A leucine near the end of a helix lay at the center of the site on this target, a DUF4325 domain-containing protein from Candidatus Sumerlaeota (the sequence may cover only one domain). A 90-residue minibinder was mutated against it, with each mutant built on the current lead and compared with it. All structures and effects came from computational prediction, and none was confirmed by experiment.

Target sequence: MPHIIYKGIADLRAAHGSFESMKADSNGWIIRLNQLYMTSNGETLLFDCTAVRSGFVQSFYALAEQKGNRVTLRIDPHTAVARNEGVKRSLLVIRDFLLLTSPGLEFDKSNLPPEILSLTEDFPPTP

Starting binder sequence: MERLYRALMDFFRRVKRGFRGGPISEADKRELREIIRRAGVEGKNAEFMFQSALRILRFFVHGFINEEKAEMYLRIHLAELERRMRRDAQ

Structure prediction before any mutation:
Amino acid sequence: MPHIIYKGIADLRAAHGSFESMKADSNGWIIRLNQLYMTSNGETLLFDCTAVRSGFVQSFYALAEQKGNRVTLRIDPHTAVARNEGVKRSLLVIRDFLLLTSPGLEFDKSNLPPEILSLTEDFPPTP
Amino acid sequence: MERLYRALMDFFRRVKRGFRGGPISEADKRELREIIRRAGVEGKNAEFMFQSALRILRFFVHGFINEEKAEMYLRIHLAELERRMRRDAQ
Repeated sequence: MPHIIYKGIADLRAAHGSFESMKADSNGWIIRLNQLYMTSNGETLLFDCTAVRSGFVQSFYALAEQKGNRVTLRIDPHTAVARNEGVKRSLLVIRDFLLLTSPGLEFDKSNLPPEILSLTEDFPPTP
Repeated sequence: MERLYRALMDFFRRVKRGFRGGPISEADKRELREIIRRAGVEGKNAEFMFQSALRILRFFVHGFINEEKAEMYLRIHLAELERRMRRDAQ
């Protein structure tokens, strides 16, 4: 499954507390982060996501999980979802959100292609 | 760092006042880099701060965060910049 790994400690409680649903347009995909849940121990965030392209809608979950000095962003493996560009671009939206509250995280590795990892997507106009 | 903070927040307010939607312009991105350069931030730390500030600016101009939140996040990111610059000096 698509993933991005960071070194460092994320402030997942701050990320959870600051979350509001959002929509991003990314190369013909509409990416929605609909809701954010946090585990009771504060070490995992679960993102309720939708990726939409003309005539095609996918609903899935993504995770941000703190384990020791590492944070993993990944698509929930229990969700049957095509590993298309929209799903991969959803991780980039989540990355930008997480880095807003946790700027100390440093990129470690990913199984996403470097050309996708390097993308910067502007957010759409205010809903 | 207080001067950089003020320069960046003044810039964010200017961009938001003129913002009509769409991507942050290349001219605005160039100005952002220049503000960071004038503050004496160079190399990988300048790129870190550029990406940090651009991220905050995007959330701010699109209305996902208000001005108080933008100020808070900017201070958090500037504190991280200071940590990185201190690390490089050692």

That central leucine was the target's Leu100. In the starting model, the binder's helices 3 and 4 met it from either side. Helix 3 also reached the target's Asp96, Met22 and Phe123, while helix 4 ran past the target loop containing Pro103.

## Mutant 1: I24V

I24V left predicted binding unchanged. Binder Ile24, in a loop, had only grazed the target's Asp122, and the shorter valine grazed Glu121 instead. Binder Arg58 also picked up contact with Glu121. Trimming so peripheral a side chain apparently cost little, and the starting design remained the current lead.

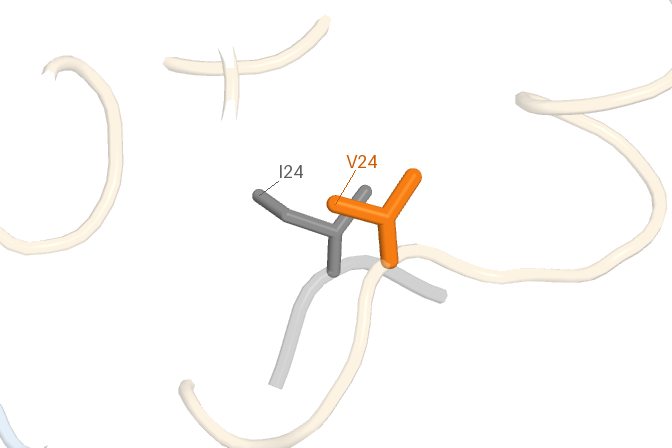
I24V, with the old side chain in gray and the new one in orange; target residues, blue in the close-ups, were too distant to draw here. These views use one predicted model apiece and draw its polar contacts as dashes; the text counts only contacts that most of the models share.

## Mutant 2: F48Y

F48Y, in helix 3, ranked worse and was dropped. Phenylalanine and tyrosine both just brushed the target's Pro103. Elsewhere, binder Arg58 lost contact with target Thr120, and binder Glu80 with target Gly104. The added hydroxyl may have been poorly accommodated, but the local contacts did not show why.

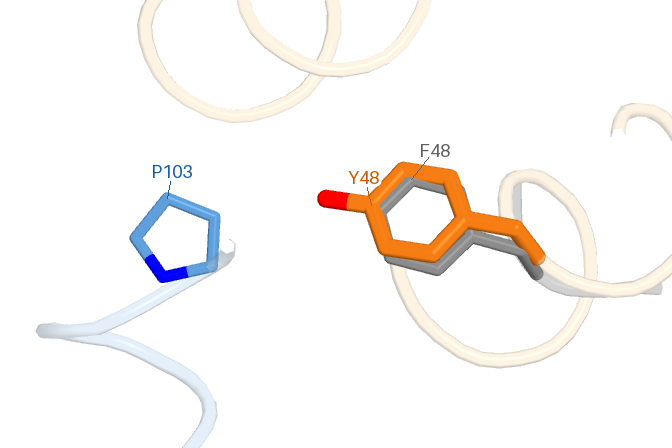
F48Y beside the target's Pro103.

## Mutant 3: F48W

F48W was predicted to be tolerated, with no gain. The larger tryptophan ring rested against the target's Pro103, which phenylalanine had scarcely reached. Aromatic rings often sit well on proline, yet the fuller contact earned nothing here, and Phe48 stayed.

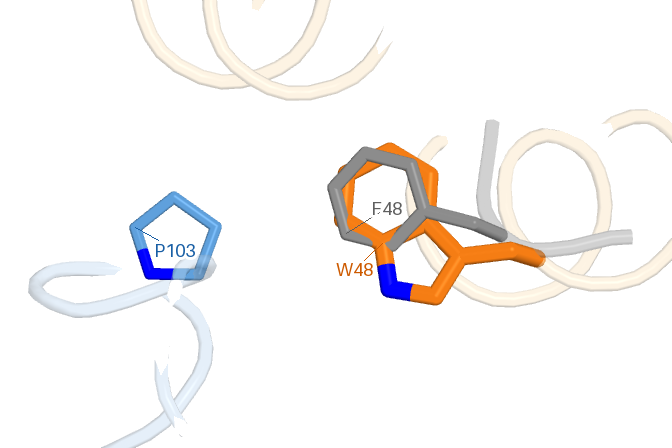
F48W next to the target's Pro103.

## Mutant 4: R55D

R55D was predicted to be severely damaging. Arg55, in binder helix 3, had formed a salt bridge with the target's Asp96 and laid its long side chain against Leu99 and Leu100. Aspartate gave up all of this and put a negative charge near Asp96, so the loss probably combined repulsion with missing hydrophobic contact. A new salt bridge from binder Lys69 to target Glu20 did not compensate, and Arg55 was retained.

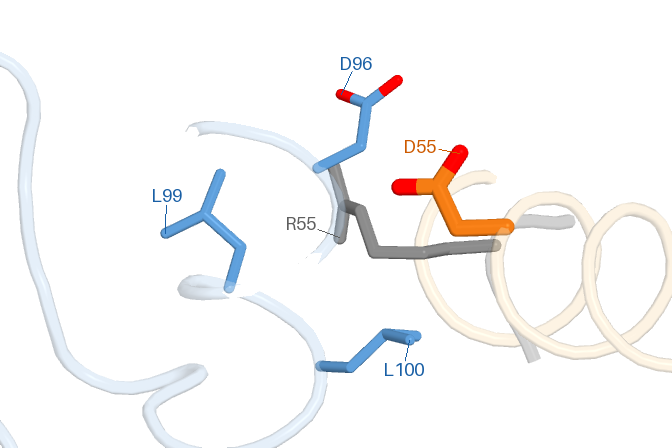
R55D with the target's Asp96, Leu99 and Leu100.

## Mutant 5: R84S

R84S reduced predicted binding and was not kept. From binder helix 4, Arg84 had hydrogen bonded to the backbone of the target's Pro103, whereas serine held no lasting contact. The salt bridge between binder Arg87 and target Glu106 also disappeared, although binder Lys69 gained a hydrogen bond to the backbone of target Ser18. Serine was probably too short to reach the Pro103 loop.

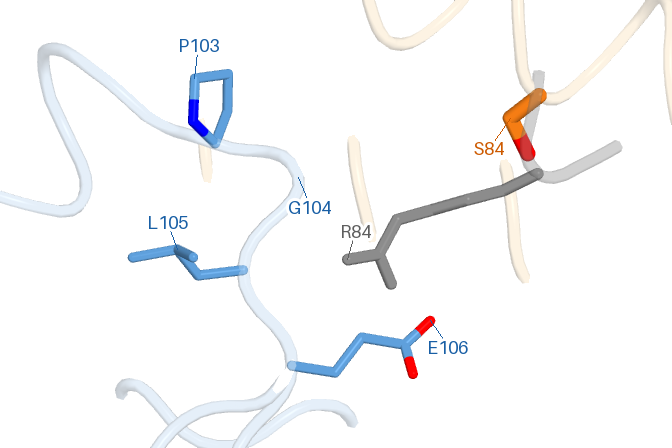
R84S and the target loop of Pro103, Gly104, Leu105 and Glu106.

## Mutant 6: I24L

I24L ranked level with the current lead and did not replace it. Leucine lost even the faint contact that isoleucine had made with the target's Asp122, and binder His62 lost its hydrogen bond to the backbone of target Pro124. Together with the valine mutant, this suggested that binder position 24 contributed little to the interface.

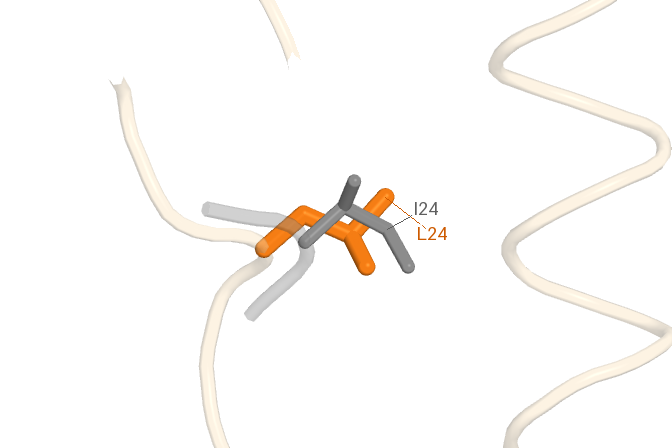
I24L, with no target residue near enough to be drawn.

## Mutant 7: E80L

E80L was computed to be unfavorable and was set aside. Glu80, in binder helix 4, had lain against the target's Pro103 and Gly104, and leucine kept only Pro103. The binder's His62 hydrogen bond to target Pro124 and its Arg87 salt bridge to target Glu106 were also lost. A purely hydrophobic side chain may have been a poor match for the polar backbone of this loop.

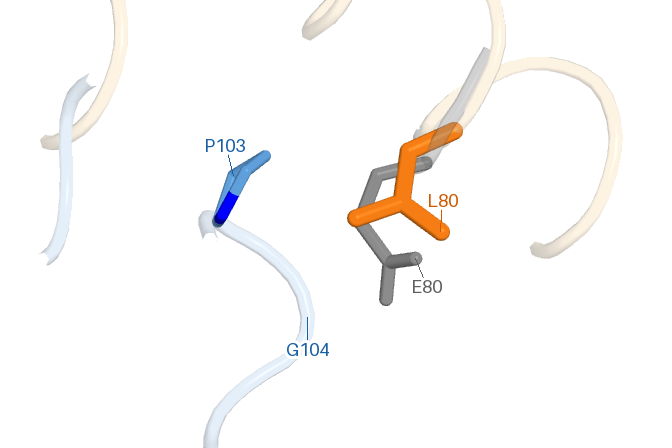
E80L alongside the target's Pro103 and Gly104.

## Mutant 8: E80T

With E80T, predicted binding was essentially unchanged. Like leucine, threonine touched the target's Pro103 but not Gly104, so losing Gly104 could not by itself explain the leucine result. Other contacts were reshuffled, with binder Phe59 trading target Phe97 for Pro125. Position 80 evidently needed no negative charge, and a small polar residue seemed sufficient. Glu80 remained in the current lead.

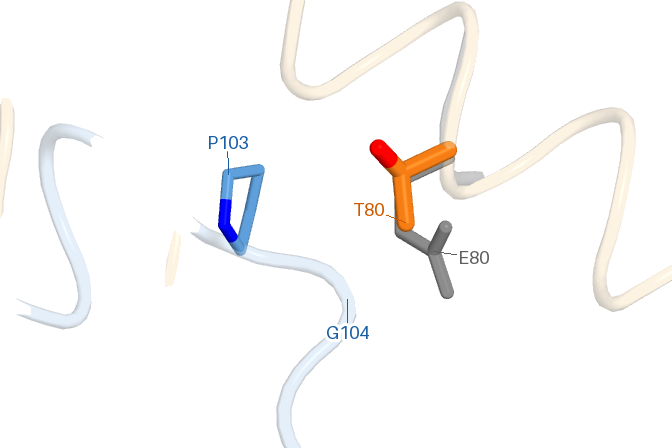
E80T with the target's Pro103 and Gly104.

## Mutant 9: H77N

H77N ranked far better and became the current lead. His77, in binder helix 4, had hydrogen bonded to the backbone of the target's Leu99 and Leu100 and leaned on Leu100 and Pro103. Asparagine kept just the Leu100 hydrogen bond and the Pro103 contact. Backbone carbonyls at the end of a helix often lack partners, and a compact amide may have served one with less crowding than a ring.

Elsewhere, binder Lys69 gained a hydrogen bond to the backbone of target Ser18 and a salt bridge with Glu20, while the binder's Arg87 bridge to target Glu106 was lost. Each of these changes had also appeared in a mutant that ranked worse, so none alone explained the gain.

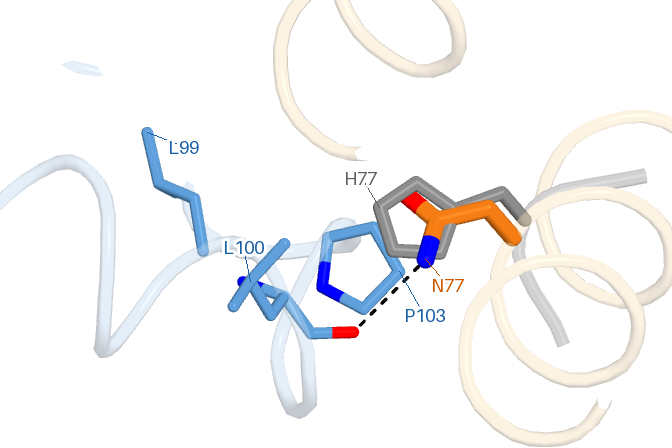
H77N with the target's Leu99, Leu100 and Pro103.

## Mutant 10: I76Y

On the new Asn77 background, I76Y sharply reduced predicted binding. Ile76, in binder helix 4, had nestled against the target's Thr101 and Pro103, but tyrosine touched only Thr101. The long, rigid ring probably could not fit the spot that the branched aliphatic side chain had filled. Ile76 was kept.

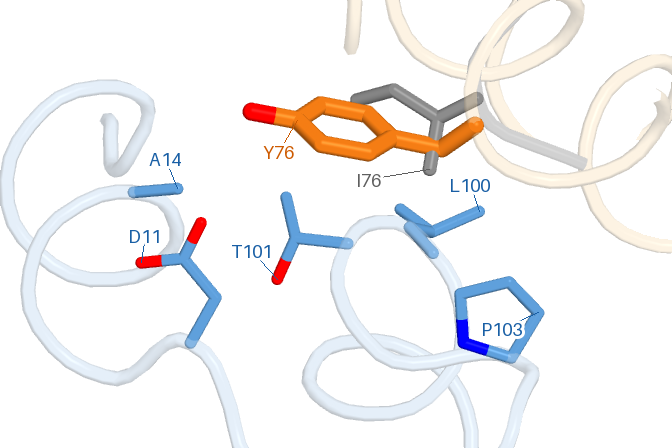
I76Y among the target's Asp11, Ala14, Leu100, Thr101 and Pro103.

## Mutant 11: N77Y

N77Y was computed to be strongly unfavorable, and Asn77 stayed. Tyrosine hydrogen bonded to the backbone of the target's Leu99 rather than Leu100, and touched both leucines as well as Pro103. Despite this broader local contact, the binder's Lys69 and Tyr73 lost their hydrogen bonds to target Ser18, and its Phe48 left Pro103. The bulky ring may have pushed helix 4 out of position, consistent with asparagine also outranking histidine.

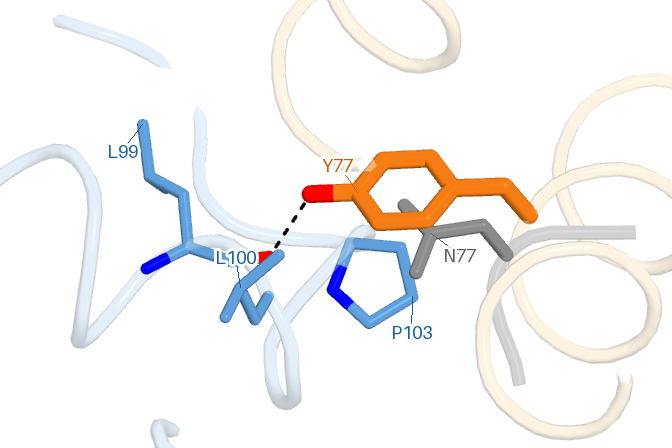
N77Y against the target's Leu99, Leu100 and Pro103.

## Mutant 12: R84S

R84S, now made alongside Asn77, ranked worse again and was discarded. In this background binder Arg84 only skimmed the target's Pro103, Gly104 and Leu105, and serine made no stable contact. Binder Phe64 also lost touch with target Met22. Because the penalty recurred when arginine had no hydrogen bond to lose, its reach or charge may have mattered more than that bond.

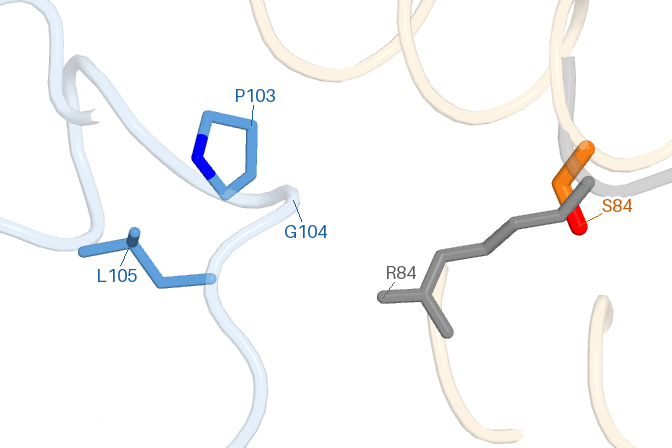
R84S near the target's Pro103, Gly104 and Leu105.

## Mutant 13: N77D

N77D ranked far worse than the current lead, which kept Asn77. Aspartate preserved the contact with the target's Pro103 but lost the hydrogen bond to the Leu100 backbone. The two side chains are nearly the same size, but a charged carboxylate cannot donate a hydrogen bond and is repelled by carbonyl oxygens. Small size was therefore not enough, and the position appeared to need a donor as well.

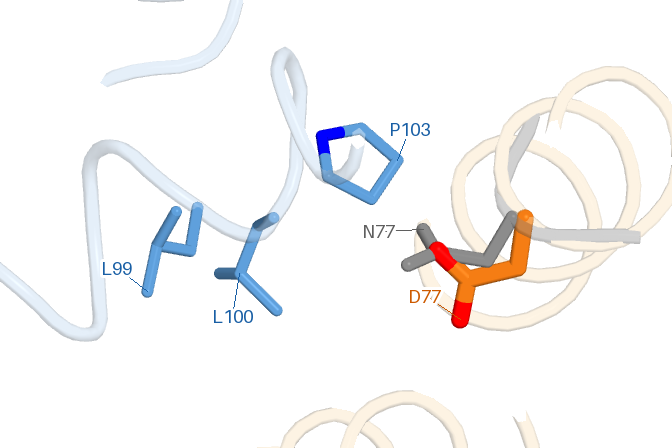
N77D with the target's Leu99, Leu100 and Pro103.

## Mutant 14: I56V

Predicted binding was reduced by I56V, which was not carried forward. In binder helix 3, isoleucine and valine both made only glancing contact with the target's Leu100, so the contacts did not explain the drop. The missing carbon may have loosened the binder's own packing just behind the interface.

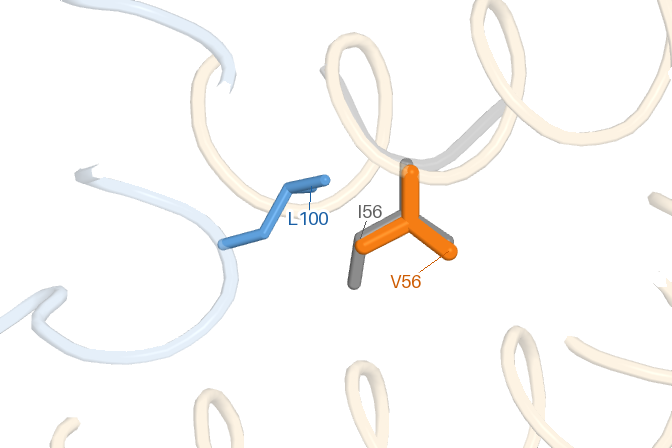
I56V close to the target's Leu100.

## Mutant 15: F59E

F59E was predicted to be highly damaging. Phe59, in binder helix 3, had covered a largely hydrophobic target patch made of Met22, Phe97, Leu100 and Phe123, with Asp96 alongside. Glutamate only brushed Met22 and Leu100. Binder Arg55 also lost its salt bridge with Asp96 and its contact with Leu100. A carboxylate was probably doubly unsuited to this nonpolar surface beside an acidic residue, and Phe59 was retained.

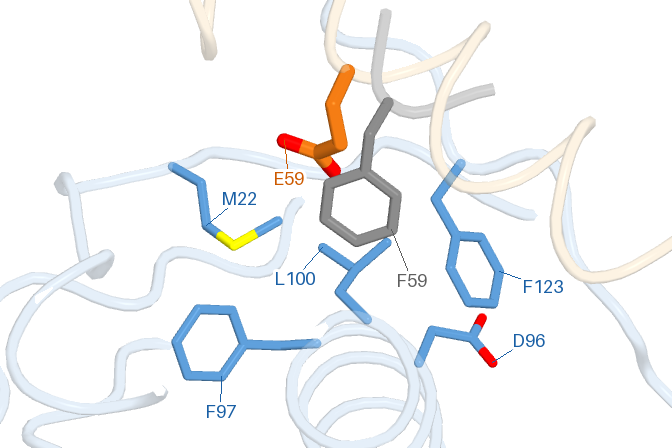
F59E with the target's Met22, Asp96, Phe97, Leu100 and Phe123.

## Mutant 16: I56E

I56E was computed to be very unfavorable and was dropped. Glutamate, like isoleucine, scarcely touched the target's Leu100, but contacts nearby gave way. Binder Arg58 lost target Thr120, binder Phe59 lost target Met22, and binder His62 lost its hydrogen bond to the target's Phe123 backbone. Taken with the milder valine result, this suggested that Ile56 supported helix 3 through hydrophobic packing, which a charge disturbed more than a small truncation did.

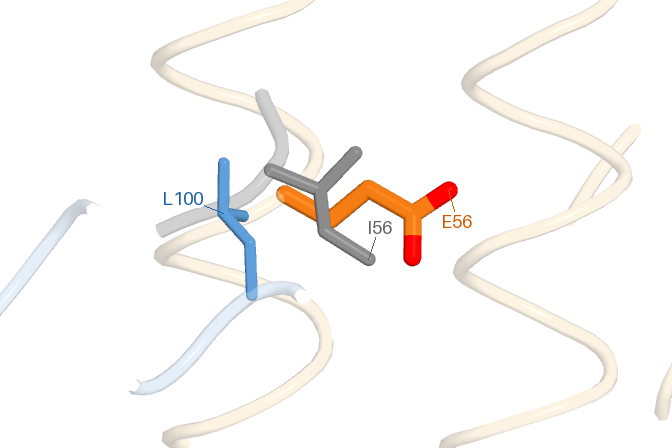
I56E beside the target's Leu100.

## Mutant 17: F64N

F64N improved predicted binding and became the current lead. Phe64, in the binder loop between helices 3 and 4, had rested on the target's Met22, Lys23 and Phe123. Asparagine gave up Phe123, stayed against Met22 and formed a hydrogen bond to the backbone of Lys23. That residue lay in a target strand, where an available backbone group may have suited an amide better than an aromatic ring.

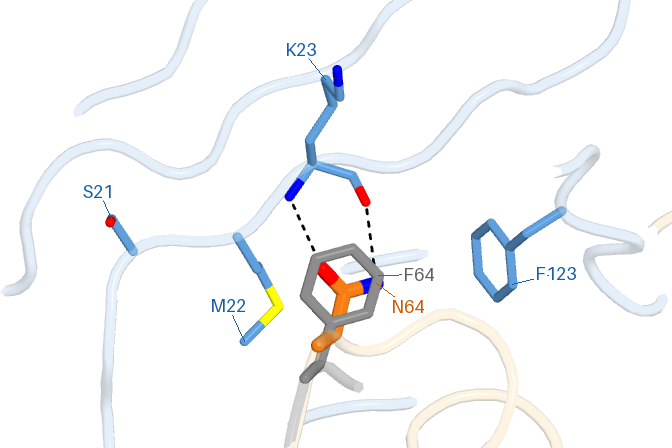
F64N with the target's Ser21, Met22, Lys23 and Phe123.

## What the predictions favored

The best design carried H77N and F64N. It ranked far better than the start, and its interface was predicted with confidence.

Final binder sequence: MERLYRALMDFFRRVKRGFRGGPISEADKRELREIIRRAGVEGKNAEFMFQSALRILRFFVHGNINEEKAEMYLRINLAELERRMRRDAQ

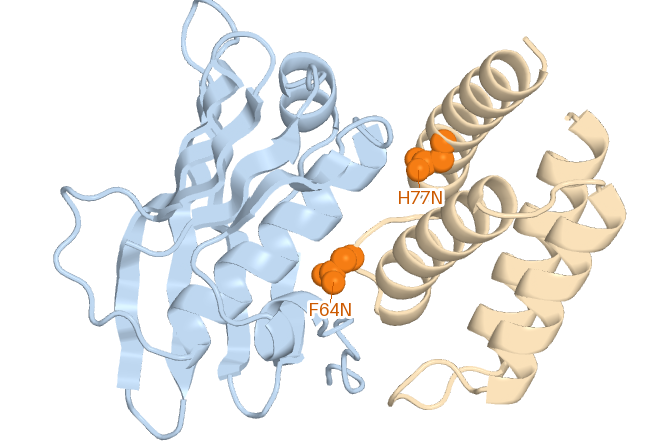
The whole final complex, with the target in pale blue, the binder in pale orange and the side chains that differ from the start as orange spheres.

On binder helix 3, the predictions favored a large hydrophobic residue, Phe59, over the target's Met22, Phe97 and Leu100, and a long cation, Arg55, paired with target Asp96. Isoleucine was preferred at binder position 56 despite its slight contact. On helix 4, they favored the aliphatic Ile76 against target Thr101 and Pro103, a polar residue at position 80 and arginine over serine at 84.

Where the binder met target backbone, asparagine was favored, at position 77 for Leu100 and at 64 for Lys23. The final model also had binder Arg58, His62, Lys69 and Tyr73 making polar contacts with the target's Thr120 to Pro124 loop and with Ser18 and Glu20, though none was tested by mutation. Binder position 24 was permissive, and 48 accepted tryptophan but fared worse with tyrosine.

The predictions most strongly disfavored acidic residues at binder positions 55, 56, 59 and 77, and tyrosine at 76 or 77. Overall, they pointed to a binder that covered the target's hydrophobic patch, complemented Asp96 and offered small neutral amides to the neighboring backbone.